The binder covers a largely helical surface of an RNA polymerase sigma-70 factor from Bacteroidota. Aromatic and aliphatic side chains lie there among lysines and arginines, and the 72-residue minibinder lays two helices across them.

Target: MQNFSDNELLTSMVTGDEAAFTEIYHRYWQRLLAIAWKHTHDESSAKEIVQEVLINLWDRRASLEISQLSHYLATAIKFSVFKHYHQQQRRKNILQSIFRTTHSADDEKIYARLLDDYINGIVEKLPEKCRQVYKLSRLEGKTNQQIASVMNISEKTAEAHLTKALRTIRLNLRHINMLFFL

Starting binder: SQEEIDKFKEFIQFNEGQIKEAKSILKEAKELKKDASGEEKKFYENIIKQLKEAIKILKADIKNLKQMIKQQ

All structures and effects described here come from a predictive model, and real binding may differ. Each mutant is built on the running best, initially the starting binder, and compared with it.

The I47L/Q71H mutant's predicted affinity for the target decreases. Both mutations lie in the binder's second helix. L47 meets target H175 as isoleucine did. H71 keeps the contacts with target L64 and E65 and adds S63, but loses a backbone hydrogen bond to R60. Binder Q50 also loses its hydrogen bond to target H175. The missing bonds may explain the decline, though neither mutation is tested alone.

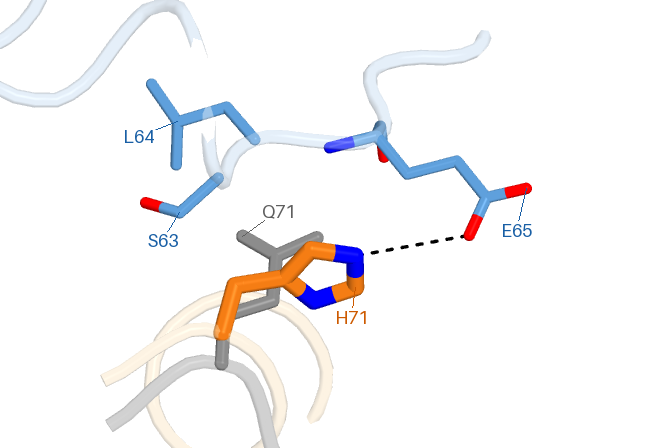
Q71H beside target S63, L64 and E65, with the old side chain gray, the new one orange and target residues blue. The close-ups each come from a single predicted structure, whose polar contacts are dashed; the text goes by what most predictions agree on, which may be fewer bonds.

Carrying I25Q/E40D, the binder is expected to interact far more weakly than the running best. In the first helix, I25 rests against target L171, R174 and H175; in the second, E40 touches target P127. The mutant cannot be placed reliably, so its contacts are unknown. A polar amide may suit the L171 patch poorly, but the shorter acid could also contribute.

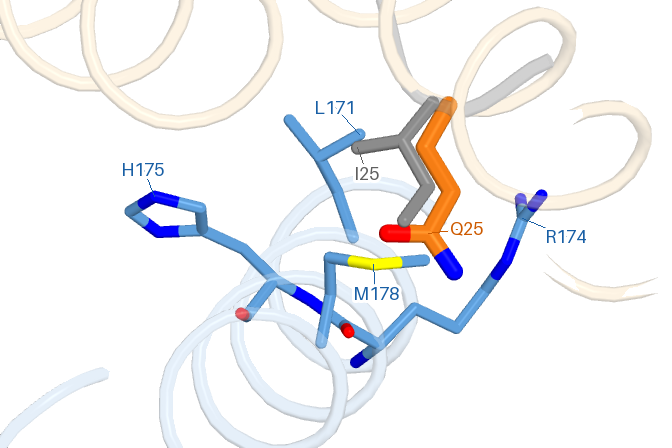
I25Q laid onto the earlier design's pose, with target L171, R174, H175 and M178.

Checked in silico, I57M looks like a downgrade. Isoleucine in the second helix touches target L182, whereas methionine reaches target R90 in a shifted pose. Binder F14 leaves target F181, and binder Q71 loses its bond to R60. A long, unbranched side chain apparently fits this site less well.

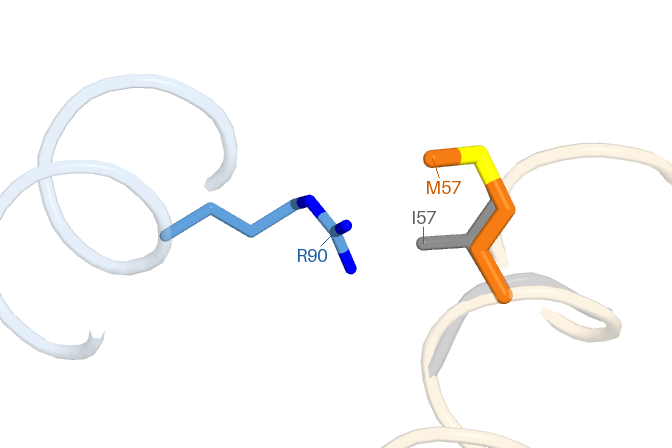
I57M near target R90, with the old binder laid onto the new pose.

For S24K/N64K, the modelled interface is far poorer than that of the running best. Binder S24 and N64, one on each helix, hydrogen-bond to target R174 and T75 respectively. No dependable arrangement emerges with the lysines. Long positive side chains plausibly disrupt these bonds, and K24 would face an arginine, but the two effects cannot be separated.

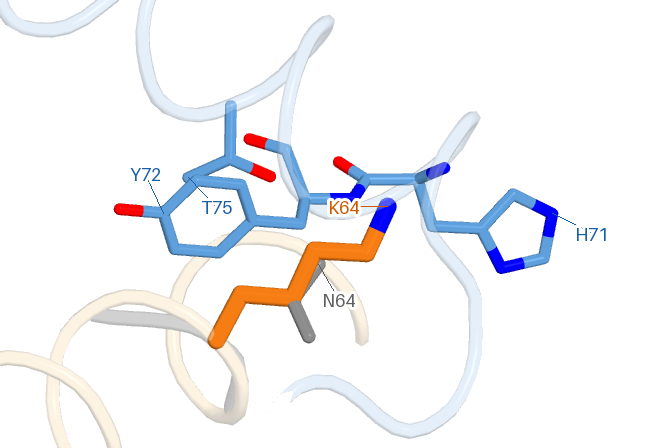
N64K laid onto the earlier design's pose, with target H71, Y72 and T75.

The Q50N/L58F mutant's predicted affinity increases. In the second helix, L58 touches only target L182, while the larger F58 spans M178, F181 and L182. The shorter N50 gives up glutamine's hydrogen bond to target H175 and its contact with L179, merely grazing the histidine. Elsewhere, binder Q71 gains a bond to target Y72, and binder F14 leaves target F82. Fuller coverage of the hydrophobic patch is a plausible but unisolated cause, and both mutations are carried forward.

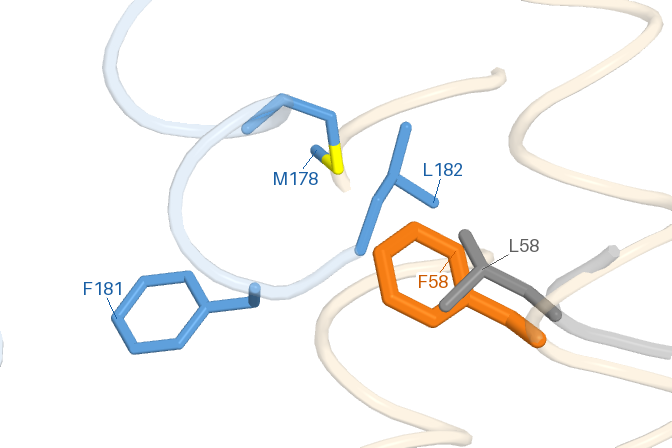
L58F with target M178, F181 and L182.

With M68L, the binder forms a much weaker predicted interaction. Methionine, late in the second helix, lies across target Y72, T75 and A76; leucine retains only Y72. Binder F14 regains target F82, evidently without compensating. The site seems to need methionine's slender, flexible reach as well as its hydrophobicity.

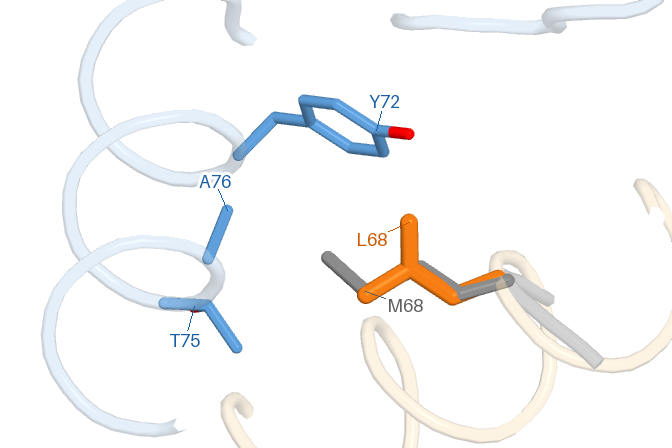
M68L with target Y72, T75 and A76.

In silico, L32M/L51A looks like an upgrade. M32, in the first helix, keeps leucine's contact with target R167 and extends to T168. In the second helix, A51 touches target M178 where leucine met H175. Binder N50 now hydrogen-bonds to H175 and touches L179, and binder I25 reaches M178, although binder F58 loses M178 and binder E28 loses its salt bridge to R174. Added reach at 32 and reduced bulk at 51 may let the helices settle more snugly. The pair joins the running best.

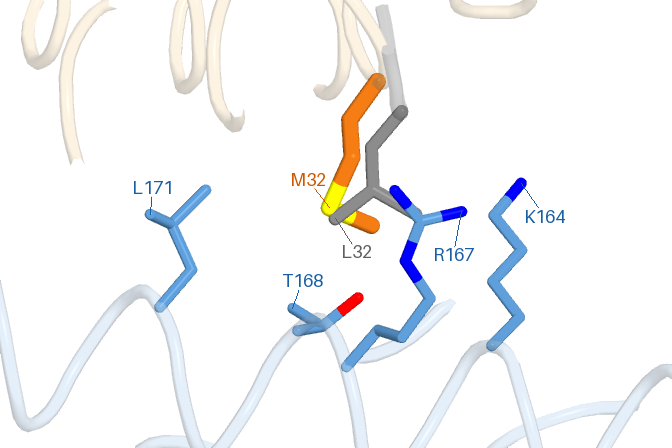
L32M with target K164, R167, T168 and L171.

E28R/M68F gives a far worse modelled interface. Binder E28, in the first helix, forms a salt bridge with target R167 and leans on L171, while binder M68 covers target Y72, T75 and A76. The mutant's position on the target is uncertain. Charge repulsion at 28 and a rigid ring at 68 are both possible causes.

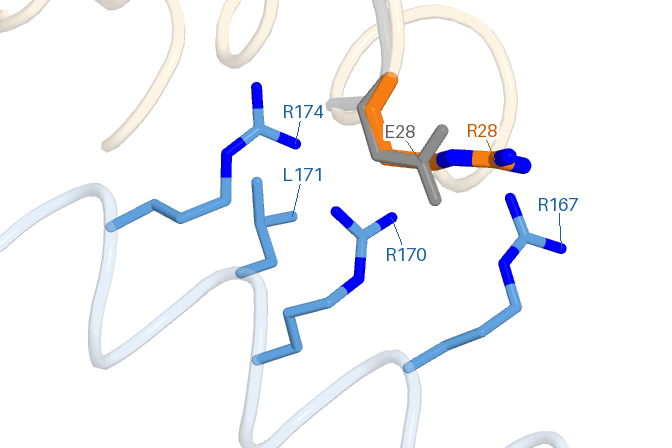
E28R laid onto the earlier design's pose, with target R167, R170, L171 and R174.

The D61P mutant's computed affinity falls. Aspartate in the second helix hydrogen-bonds to target T75 and forms a salt bridge with K78; proline merely touches T75. Binder E4, E10 and L65 lose contacts with target K83, F82 and F79 respectively, while binder F14 and E28 recover F82 and R174. The lost polar bonds probably matter, as may proline's tendency to distort a helix.

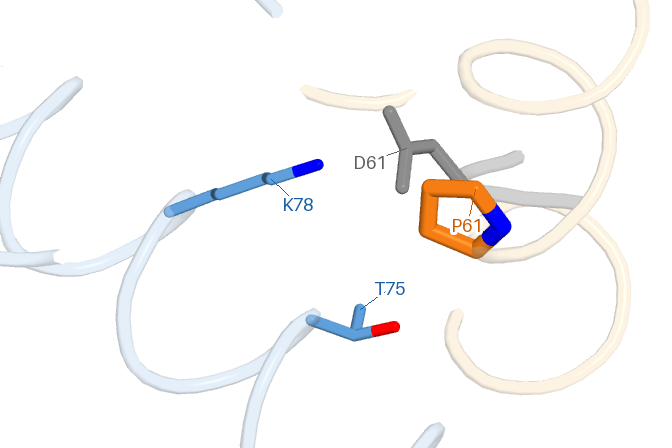
D61P with target T75 and K78.

Carrying E28L, the binder is predicted to hold the target far more weakly, and no trustworthy pose is found. Leucine could in principle replace glutamate's contact with target L171, but cannot form its salt bridge with R167. This single mutation suggests that the negative charge is what counts.

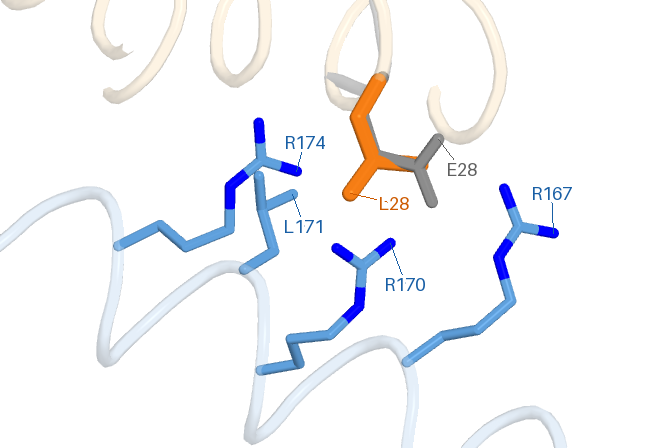
E28L laid onto the earlier design's pose, with target R167, R170, L171 and R174.

Checked in silico, E28T/M32Y looks like a large downgrade. Binder E28 and M32 both meet target R167, and the mutant's contacts cannot be assigned with confidence. Threonine, like arginine and leucine, removes the acid at 28. That loss may suffice, so little can be concluded about tyrosine at 32.

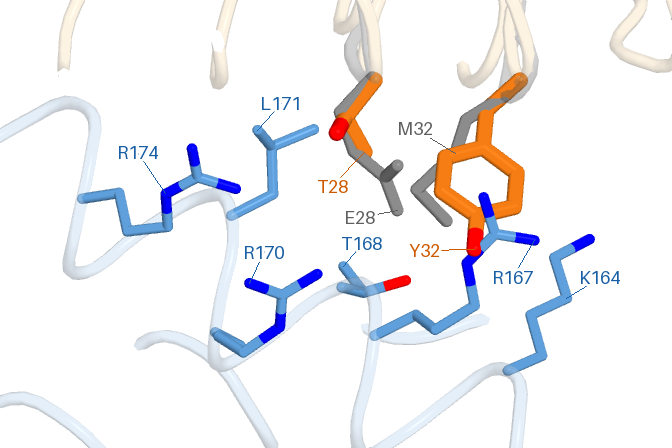
E28T/M32Y laid onto the earlier design's pose, with target K164, R167, T168, R170, L171 and R174.

For I57T, the modelled interface is about as good as that of the running best, which stays unchanged. Threonine touches target L182 just as isoleucine does. Together with I57M, this suggests that a compact, β-branched shape matters more here than strong hydrophobicity.

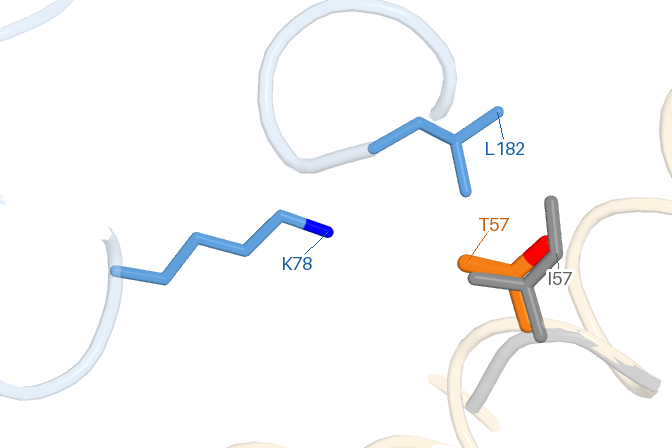
I57T with target K78 and L182.

The E21F mutant's predicted affinity drops sharply. Glutamate in the first helix forms a salt bridge with target R174. Phenylalanine instead lies against target H39, K78 and F82 in a different pose. The charge pair probably helps fix the binder's position, and the ring's new contacts do not make up for it.

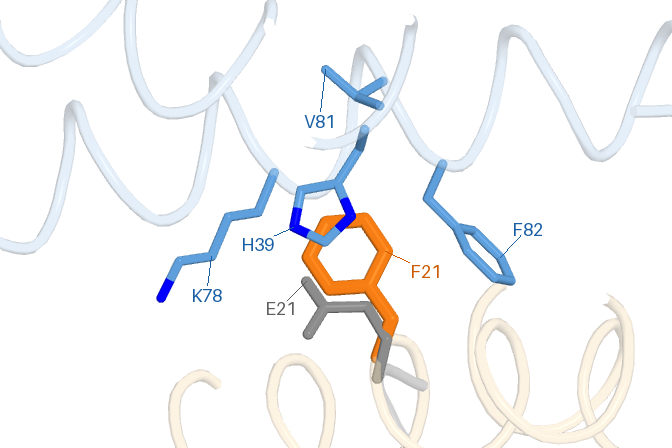
E21F with target H39, K78, V81 and F82, the old binder laid onto the new pose.

With I25V, the expected interaction roughly matches that of the running best, and isoleucine stays. Binder I25 now touches target R174 and M178; valine, one carbon smaller, keeps only R174. The M178 contact therefore seems dispensable when the side chain remains nonpolar and branched.

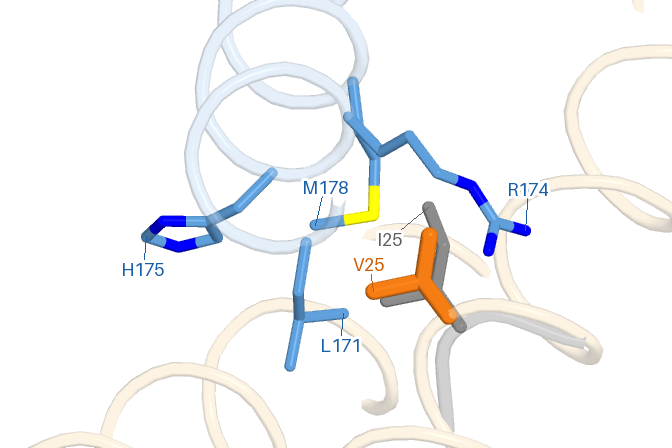
I25V with target L171, R174, H175 and M178.

In silico, F43N looks like an upgrade. Phenylalanine in the second helix rests against target T168 and N172, whereas asparagine hydrogen-bonds to N172. An amide partner plausibly suits this polar spot better than an aromatic ring, and the mutation is kept.

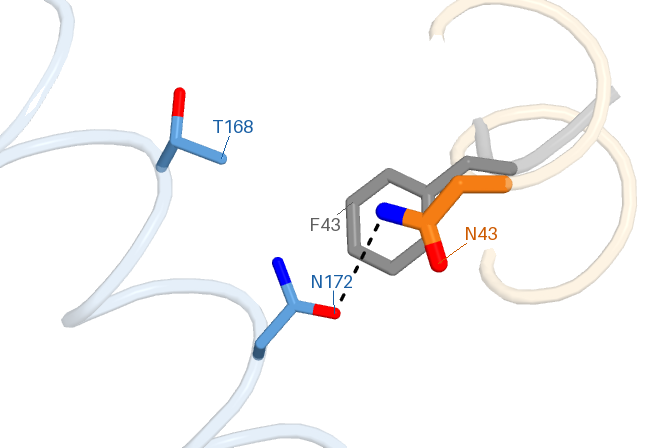
F43N with target T168 and N172.

The best design overall is thus L32M/F43N/Q50N/L51A/L58F. It is predicted to bind far better than the starting binder, with a confidently modelled interface.

Final binder: SQEEIDKFKEFIQFNEGQIKEAKSILKEAKEMKKDASGEEKKNYENIIKNAKEAIKIFKADIKNLKQMIKQQ

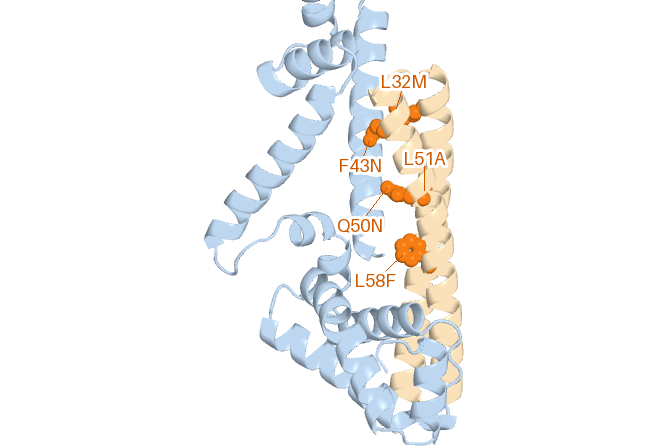
The final complex, with the target pale blue, the binder pale orange and side chains that differ from the start as orange spheres.

The predictions favor a binder that answers the target's positive charges with acids: E21 and E28 facing target R174 and R167, and D61 facing K78. They also favor small hydrogen-bonding side chains, notably N43 at target N172, with S24, N50 and N64 serving R174, H175 and T75 in the final model. Methionine at binder 68 best suits target Y72, T75 and A76 among the residues tried. F58 against target F181 and L182, M32 against R167 and T168, and a small A51 beside M178 are each supported only as part of a pair. Binder F8 and F11, never varied, cover target F79.

There is latitude for valine at binder 25 and threonine at 57. The changes to avoid are loss of the acid at 21 or 28, proline at 61, methionine at 57, leucine at 68, and the lysine pair at 24 and 64.